# A nanobody meets a histidine phosphatase family protein

An aspartate sits in a helix of our target, a histidine phosphatase family protein from the Patescibacteria group. Its carboxylate can accept hydrogen bonds or pair with a positive charge. What should a nanobody offer the surface around it?

Target sequence: MKHVYFLRHGQTLFNKKMRHQYASTPLSAEGRKQARAIADKIKELRIDYILTSPYERAKETAELVAEVVGNPPIECSDLLAELRRPKTLHGTSWFSPKSVFIMGLLYLFASRKNWHFSDEENLEEFRLRSKEALDYIASKEGKNILVVTHAGLMSNFISSIKHDGLDSLREYKRALWKTLRIGNCSFVSAKWSPRGKYGETLDGTWSVEEPITCPV

Starting nanobody: QVQLQESGGGTVQPGGSLKLSCSAAPESTISRYAVGWFRQAPGQEREFVAGINWGGEFTYYADSVKGRFTISRDNAMNAVYLQMNSVKAEDTAVYYCAASSLRYLAGTRMEPDYWGQGTQVTVSS

This is the structural model for those sequences.
Amino acid sequence: MKHVYFLRHGQTLFNKKMRHQYASTPLSAEGRKQARAIADKIKELRIDYILTSPYERAKETAELVAEVVGNPPIECSDLLAELRRPKTLHGTSWFSPKSVFIMGLLYLFASRKNWHFSDEENLEEFRLRSKEALDYIASKEGKNILVVTHAGLMSNFISSIKHDGLDSLREYKRALWKTLRIGNCSFVSAKWSPRGKYGETLDGTWSVEEPITCPV
Amino acid sequence: QVQLQESGGGTVQPGGSLKLSCSAAPESTISRYAVGWFRQAPGQEREFVAGINWGGEFTYYADSVKGRFTISRDNAMNAVYLQMNSVKAEDTAVYYCAASSLRYLAGTRMEPDYWGQGTQVTVSS
Repeated sequence: MKHVYFLRHGQTLFNKKMRHQYASTPLSAEGRKQARAIADKIKELRIDYILTSPYERAKETAELVAEVVGNPPIECSDLLAELRRPKTLHGTSWFSPKSVFIMGLLYLFASRKNWHFSDEENLEEFRLRSKEALDYIASKEGKNILVVTHAGLMSNFISSIKHDGLDSLREYKRALWKTLRIGNCSFVSAKWSPRGKYGETLDGTWSVEEPITCPV
Repeated sequence: QVQLQESGGGTVQPGGSLKLSCSAAPESTISRYAVGWFRQAPGQEREFVAGINWGGEFTYYADSVKGRFTISRDNAMNAVYLQMNSVKAEDTAVYYCAASSLRYLAGTRMEPDYWGQGTQVTVSS
């Protein structure tokens, strides 16, 4: 059995300003404070392995938490990256006409498995990557694993665990809405249990608990 | 399916520079794959050198080449590049371009599904 803790990265200035982020967008001062606060709260969980998204905001969160919880190994994987949005949106306001138009198209065509606006990841690709990411996490040798990632990917994880995937746009919206309420540096506790019989494949069962909001 | 072709190999003096290219065949596109460079010296196992995710925003390097080699991609040209600077005798090897259908890298690990035929790089004094 493994205990897995999904942690949303700390606040960035682009979160605060409601702008589409870059891969390199760093934590804000408040985001760093949040990371240290959650690290103090989770010390007793005996984290023995950290997995992180390669995005700067996630890596910095993971590093700050590691310093407090005993410097467990940190492994970086782009399987844990956020849903990739079109590059043309980077730095733009969520409410700009360009953003509203493009995000509207992505939403309207979300169910089309082979459609892209430009260079983004579509919902089917993201759903499949989320499943691969869960398998990746389950393959790690740690017993108490911290996973530092993003709201969109956490929402897919929760949906995959509770609802056997994202089969409709309605289910995606519901999962995303729940996860977005958690905020930066909030976290979700999960368990992975190996499937019954000794000597079978390393398949297992995931379960998720209620989200825990960031203490600050 | 993607078919990969390396080019740009050759002989270079120690401390010199060389740029390798990896192109996909015209009917396939490299833009949806994670791409990496591997190398194999005589009597050695093939080793990871550098990797780039499908979007180009994340790059990974083996410790032995970090700071000297740069991986990049140009999806408009359907190509991935390895810029080799400050080369050493130890960099002498056959260099292979590789792609993963998973489109992602796990740090410096990569599990390629598709391989090029290789290009020789020789660092000779």

Every structure and effect here is computed from a model of the interface, and none is measured. Numbering is sequential along each chain. Each round mutates the template, the best design so far.

## Round 1: G55W

Problem: What happens if the nanobody's Gly55, in CDR2, becomes tryptophan?

Solution: G55W is predicted to be tolerated, with no real gain. Tryptophan adds a broad aromatic surface, but neither version settles into a reliable pose, so no contacts can be assigned. The starting design remains the template.

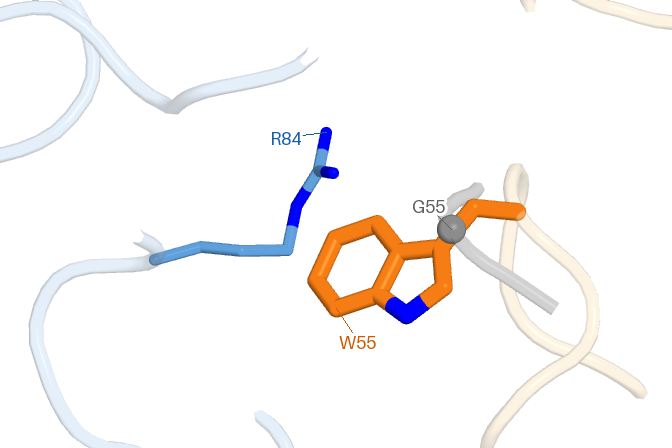
G55W near target Arg84, with the old side chain in gray, the new one in orange and target residues in blue. In every panel, a dashed line is a polar contact in that particular model; the discussion ignores those that don't recur across predictions.

## Round 2: G55W+E57D

Problem: Suppose the same tryptophan comes with a shorter acid at CDR2 position 57?

Solution: G55W+E57D is predicted to bind better and becomes the template. A definite pose appears. The nanobody's Trp55 lies against target Arg84, Lys87, Asp119 and Glu120, with a backbone hydrogen bond to Lys87. Asp57 forms a salt bridge with Arg84, and both touches and hydrogen-bonds to the target's Tyr55.

Since G55W alone makes little difference, Asp57 matters here, perhaps because its shorter chain places the charge more precisely. Whether it works without the tryptophan is untested.

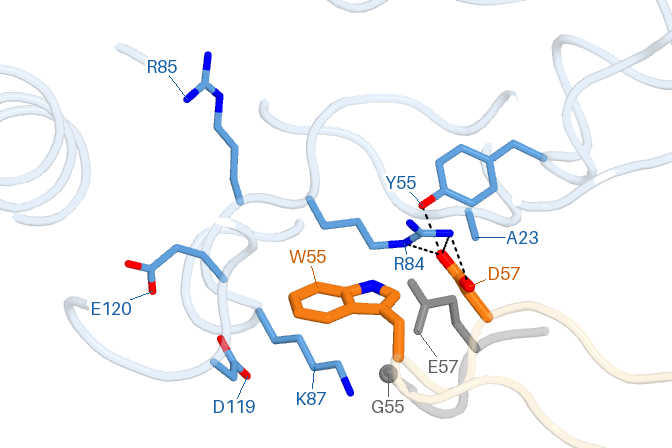
G55W+E57D with target Tyr55, Arg84, Lys87, Asp119 and Glu120.

## Round 3: W54E+W55Q

Problem: Can polar side chains stand in for the two adjacent CDR2 tryptophans?

Solution: W54E+W55Q is predicted to be severely damaging, and the template stays. Trp54 rests against target Arg84 and Glu121, alongside the Trp55 contacts, whereas the variant has no reliable pose. Losing both rings probably removes much of the packing surface, and Glu54 brings negative charge to an acidic loop. The two effects cannot be separated.

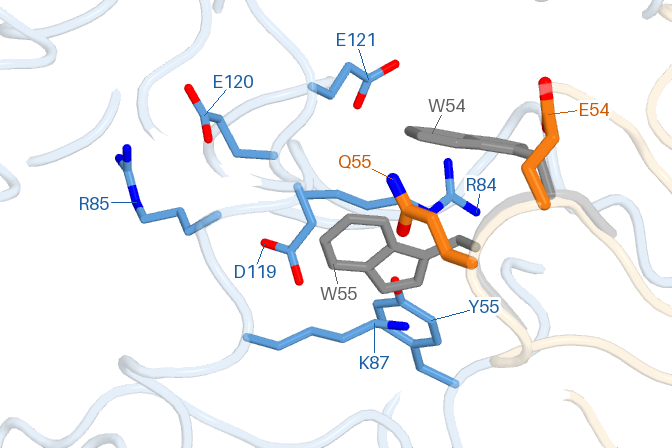
W54E+W55Q laid onto the template's pose, with target Arg84, Lys87 and Asp119 to Glu121.

## Round 4: Y60L

Problem: What follows when Tyr60, at the end of CDR2, becomes leucine?

Solution: The model predicts that Y60L is advantageous, so it joins the template. Neither side chain touches the target consistently, and the contacts do not explain the gain.

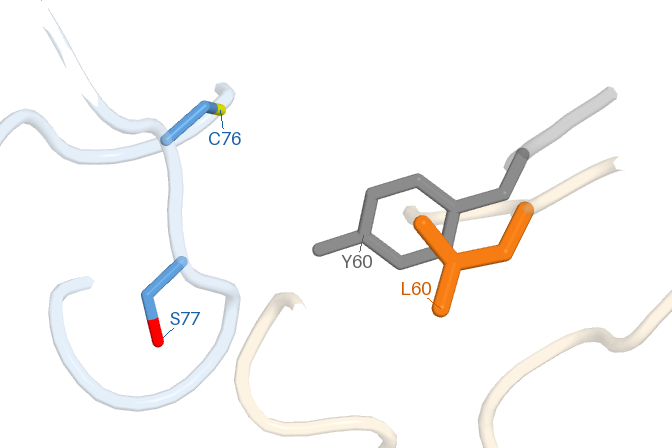
Y60L near target Cys76 and Ser77.

## Round 5: R32Y+F58L

Problem: How does the design fare with tyrosine at CDR1 position 32 and leucine at CDR2 position 58?

Solution: R32Y+F58L is predicted to bind far worse and is dropped. Arg32 forms a salt bridge with target Glu125, while neutral Tyr32 finds no lasting partner. Phe58 covers target Pro54, Cys76 and Asp78, but the smaller leucine misses Cys76. Either loss could contribute.

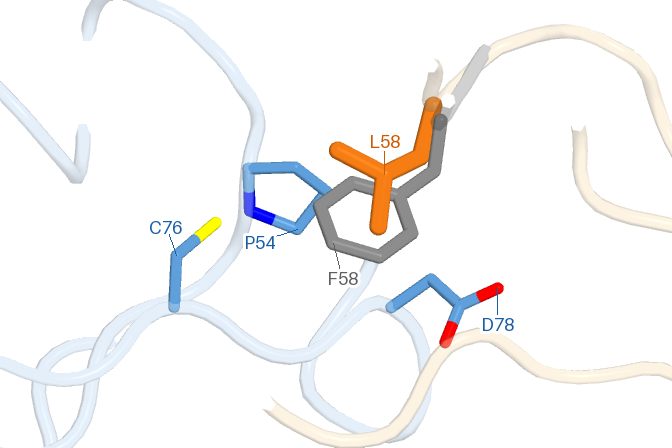
F58L with target Pro54, Cys76 and Asp78.

## Round 6: A106R+P112A

Problem: In CDR3, what comes of arginine at 106 and alanine at 112?

Solution: A106R+P112A is predicted to be tolerated, leaving the template unchanged. Ala106 touches target Leu79 and hydrogen-bonds through its backbone to Asp78. Arg106 exchanges these for a salt bridge with Glu132, and the nanobody's Arg32 gains a hydrogen bond to the backbone of target Glu120. Position 112 has no persistent contact either way. Gains and losses may simply cancel.

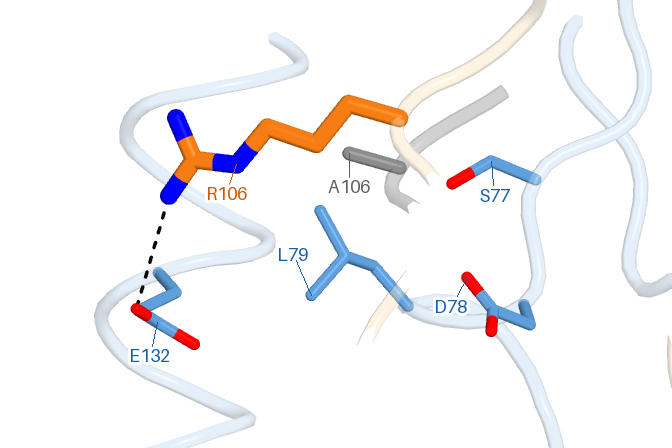
A106R with target Asp78, Leu79 and Glu132.

## Round 7: Y104D+L105P

Problem: What if the neighboring CDR3 residues Tyr104 and Leu105 become aspartate and proline?

Solution: Y104D+L105P is predicted to be highly damaging and is not kept. In the template, Tyr104 nestles against target Asp78, Leu79 and Arg129 and hydrogen-bonds to Glu121, while the Leu105 backbone bonds to Asp78. The variant has no dependable pose. Aspartate lacks the ring, and proline lacks a backbone NH to donate, so both are suspects.

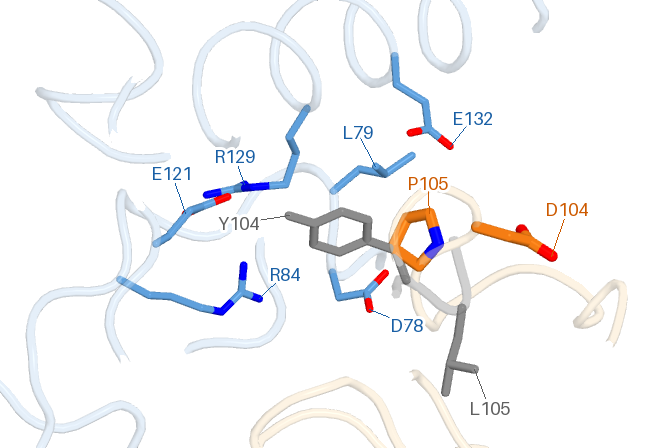
Y104D+L105P laid onto the template's pose, with target Asp78, Leu79, Glu121 and Arg129.

## Round 8: Y104D

Problem: And Y104D by itself?

Solution: This variant is also predicted to bind far worse, so the template stands. The pose again becomes uncertain, even with Leu105 intact. Aspartate probably fails both by giving up the ring's packing and by placing an acid near target Asp78 and Glu121. The proline's own cost remains unknown.

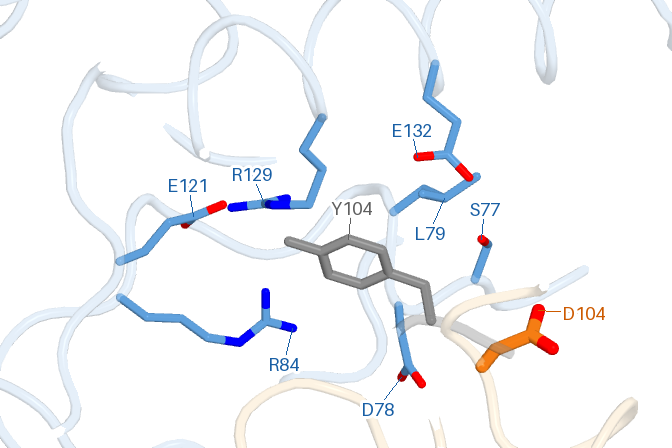
Y104D with target Asp78, Leu79, Glu121, Arg129 and Glu132.

## Round 9: Y33R+T108G

Problem: What do arginine at CDR1 position 33 and glycine at CDR3 position 108 bring?

Solution: Y33R+T108G is predicted to be advantageous, and both are carried forward. Position 33 makes no steady contact before or after. Gly108 just grazes target Cys76 and Ser77, where Thr108 has no regular partner.

Elsewhere, the nanobody's Arg103 now leans on target Glu125. Trp55 gains a hydrogen bond to the backbone of target Asp119 but loses packing against Lys87, Asp119 and Glu120. The benefit may be indirect, and neither mutation can claim it alone.

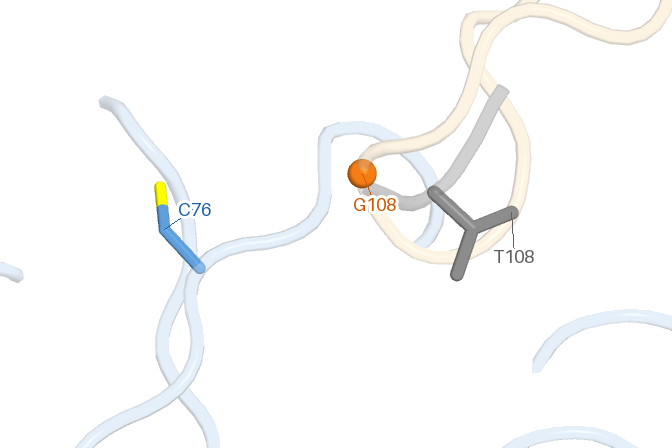
T108G beside target Cys76.

## Round 10: I30L+W55G

Problem: What happens when Ile30 in CDR1 becomes leucine and position 55 returns to glycine?

Solution: Much worse binding is predicted for I30L+W55G, and it is set aside. Trp55 lies against target Arg84 and Glu121 and hydrogen-bonds with Lys87 and Asp119, whereas glycine only brushes Lys87. New contacts from Trp54 to target Arg84 and from Tyr104 to Glu121 do not compensate. Position 30 stays out of steady contact, so the missing ring is the likelier cause, though it is not isolated.

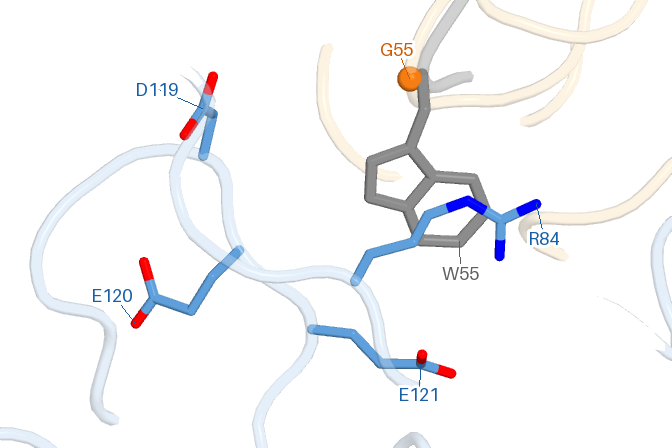
W55G with target Arg84, Asp119, Glu120 and Glu121.

## Round 11: R103H+G108P

Problem: How does CDR3 respond to histidine at 103 and proline at 108?

Solution: R103H+G108P is predicted to bind better, giving a new template. His103 keeps the arginine's packing against target Glu125 without its salt bridge. Pro108 loses glycine's faint contacts, though it may stiffen the loop.

In CDR2, Asn53 now packs against target Asp78, and Trp54 hydrogen-bonds to the Asp119 backbone. The design improves even though its Asp57 comes close to the like charge of target Asp78.

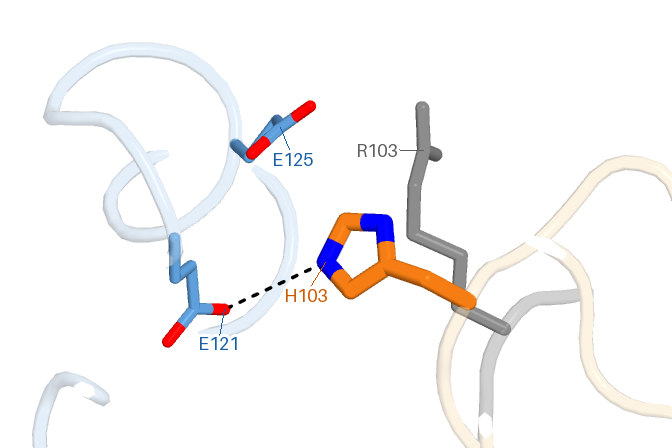
R103H with target Glu121 and Glu125.

## Round 12: H103R

Problem: What if arginine returns to 103 while Pro108 stays?

Solution: H103R is predicted to be damaging, so histidine remains. Arg103 restores the salt bridge with target Glu125 and bonds to the backbones of Asp119 and Glu120. However, hydrogen bonds disappear from the nanobody's Arg32 to Glu120, Trp54 to Asp119, and Trp55 to Lys87. The longer side chain may compete with its neighbors for the same target loop, so that local gains cost more elsewhere.

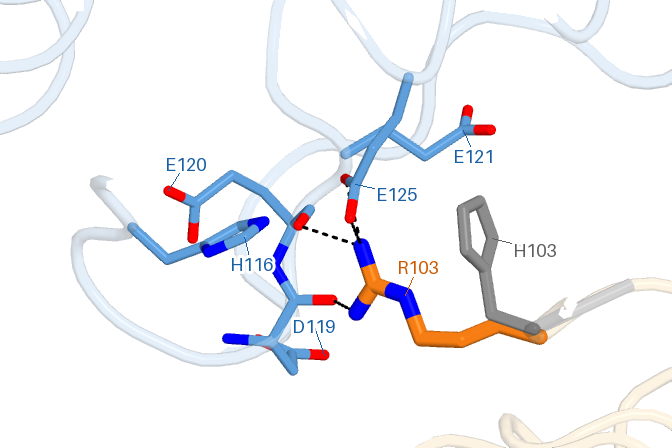
H103R with target Asp119, Glu120, Glu121 and Glu125.

## Round 13: R32N+L105I

Problem: What about asparagine at CDR1 position 32 with isoleucine at CDR3 position 105?

Solution: R32N+L105I is predicted to bind much worse and is left behind. In this template, Arg32 touches and hydrogen-bonds to target His116, and also bonds to the backbones of Ser118 and Glu120. The shorter Asn32 holds none of these. The nanobody's Trp54, Trp55 and Asp57 also lose contacts.

Ile105 preserves the backbone bond to target Asp78, which points toward the lost arginine, as Round 5 may too. Both rounds, however, carry a second mutation.

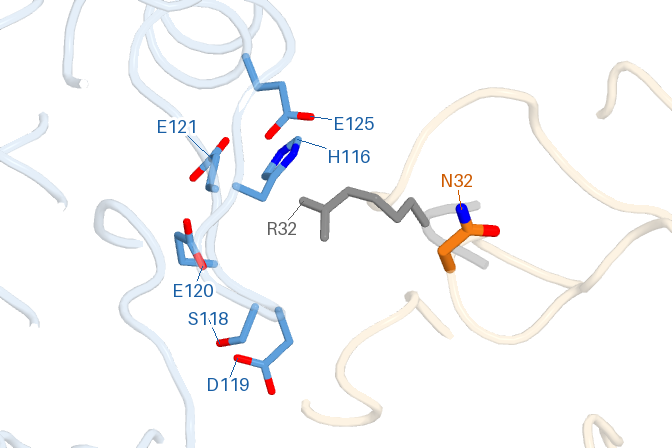
R32N with target His116, Ser118, Glu120 and Glu125.

## Round 14: N53R+F58W

Problem: What is the effect of two larger CDR2 side chains, arginine at 53 and tryptophan at 58?

Solution: The prediction for N53R+F58W is strongly damaging, and the template holds. Asn53 touches and hydrogen-bonds to target Asp78, while Phe58 covers Pro54, Cys76 and Asp78. The variant yields no trustworthy pose. Arginine would complement the aspartate's charge, but one or both replacements may be too bulky.

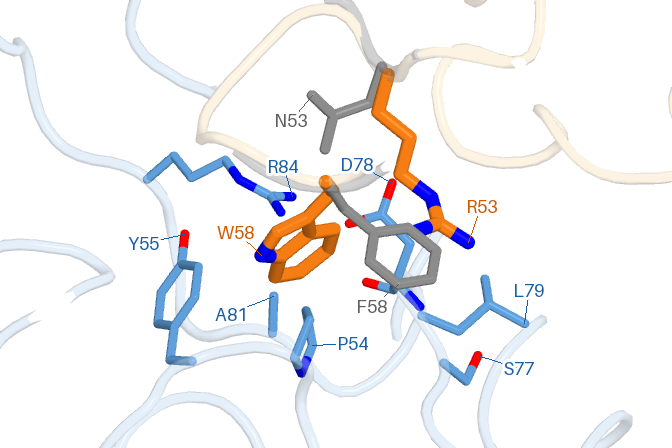
N53R+F58W laid onto the template's pose, with target Pro54, Tyr55, Asp78 and Arg84.

## Round 15: Y104L

Problem: Can leucine take the place of Tyr104 in CDR3?

Solution: Y104L is predicted to bind worse and is not adopted. Tyr104 now lies against target Asp78, Leu79, Arg129 and Glu132, hydrogen-bonding to Glu132. Leucine retains only Asp78 and Arg129. The nanobody's Phe58, Leu102 and His103 gain contacts, but Asn53, Trp54 and Trp55 lose some. Leucine is less disruptive than aspartate was in an earlier template, suggesting that nonpolar bulk does part of the job, while the ring and hydroxyl do more.

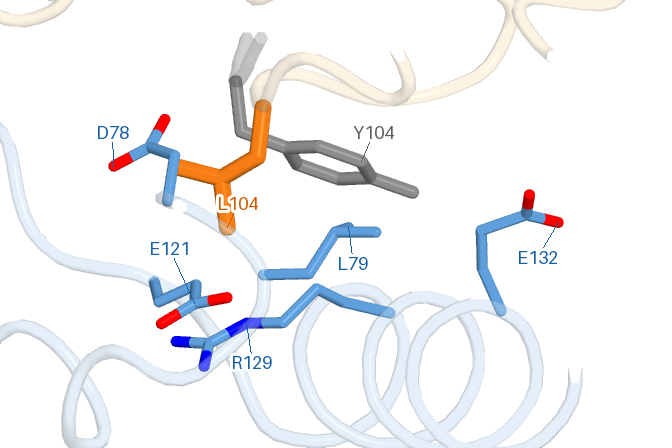
Y104L with target Asp78, Leu79, Arg129 and Glu132.

## What the target asks of a binder

The best design is the Round 11 template, carrying Y33R+G55W+E57D+Y60L+R103H+T108P. It has a confidently modelled interface and is predicted to bind far better than the start.

Final nanobody: QVQLQESGGGTVQPGGSLKLSCSAAPESTISRRAVGWFRQAPGQEREFVAGINWWGDFTLYADSVKGRFTISRDNAMNAVYLQMNSVKAEDTAVYYCAASSLHYLAGPRMEPDYWGQGTQVTVSS

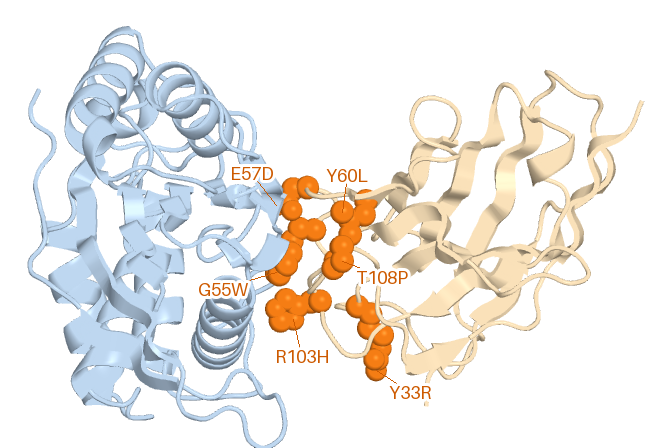
The final complex, with the target in pale blue, the nanobody in pale orange and side chains that differ from the start as orange spheres.

The predictions favor surrounding the target's Asp78 with the nanobody's Asn53, Phe58, Tyr104 and Leu105 backbone. Tyrosine at 104 has direct support from single mutations, and its ring also reaches target Leu79, Arg129 and Glu132. Around target Arg84, the predictions favor tryptophan at 55 with aspartate at 57. The target loop from His116 to Glu121 appears to suit hydrogen-bond donors, supplied by Arg32, Trp54 and Trp55, with a compact His103 beside target Glu125.

The predictions argue against aspartate or leucine at 104 and, on evidence from paired mutations, against removing Arg32 or the CDR2 tryptophans, shrinking Phe58, or enlarging 53 and 58 together. Although the site is rich in acids, an added salt bridge is not enough: the variant with arginine at 106 gains nothing overall, and arginine at 103 does worse than histidine.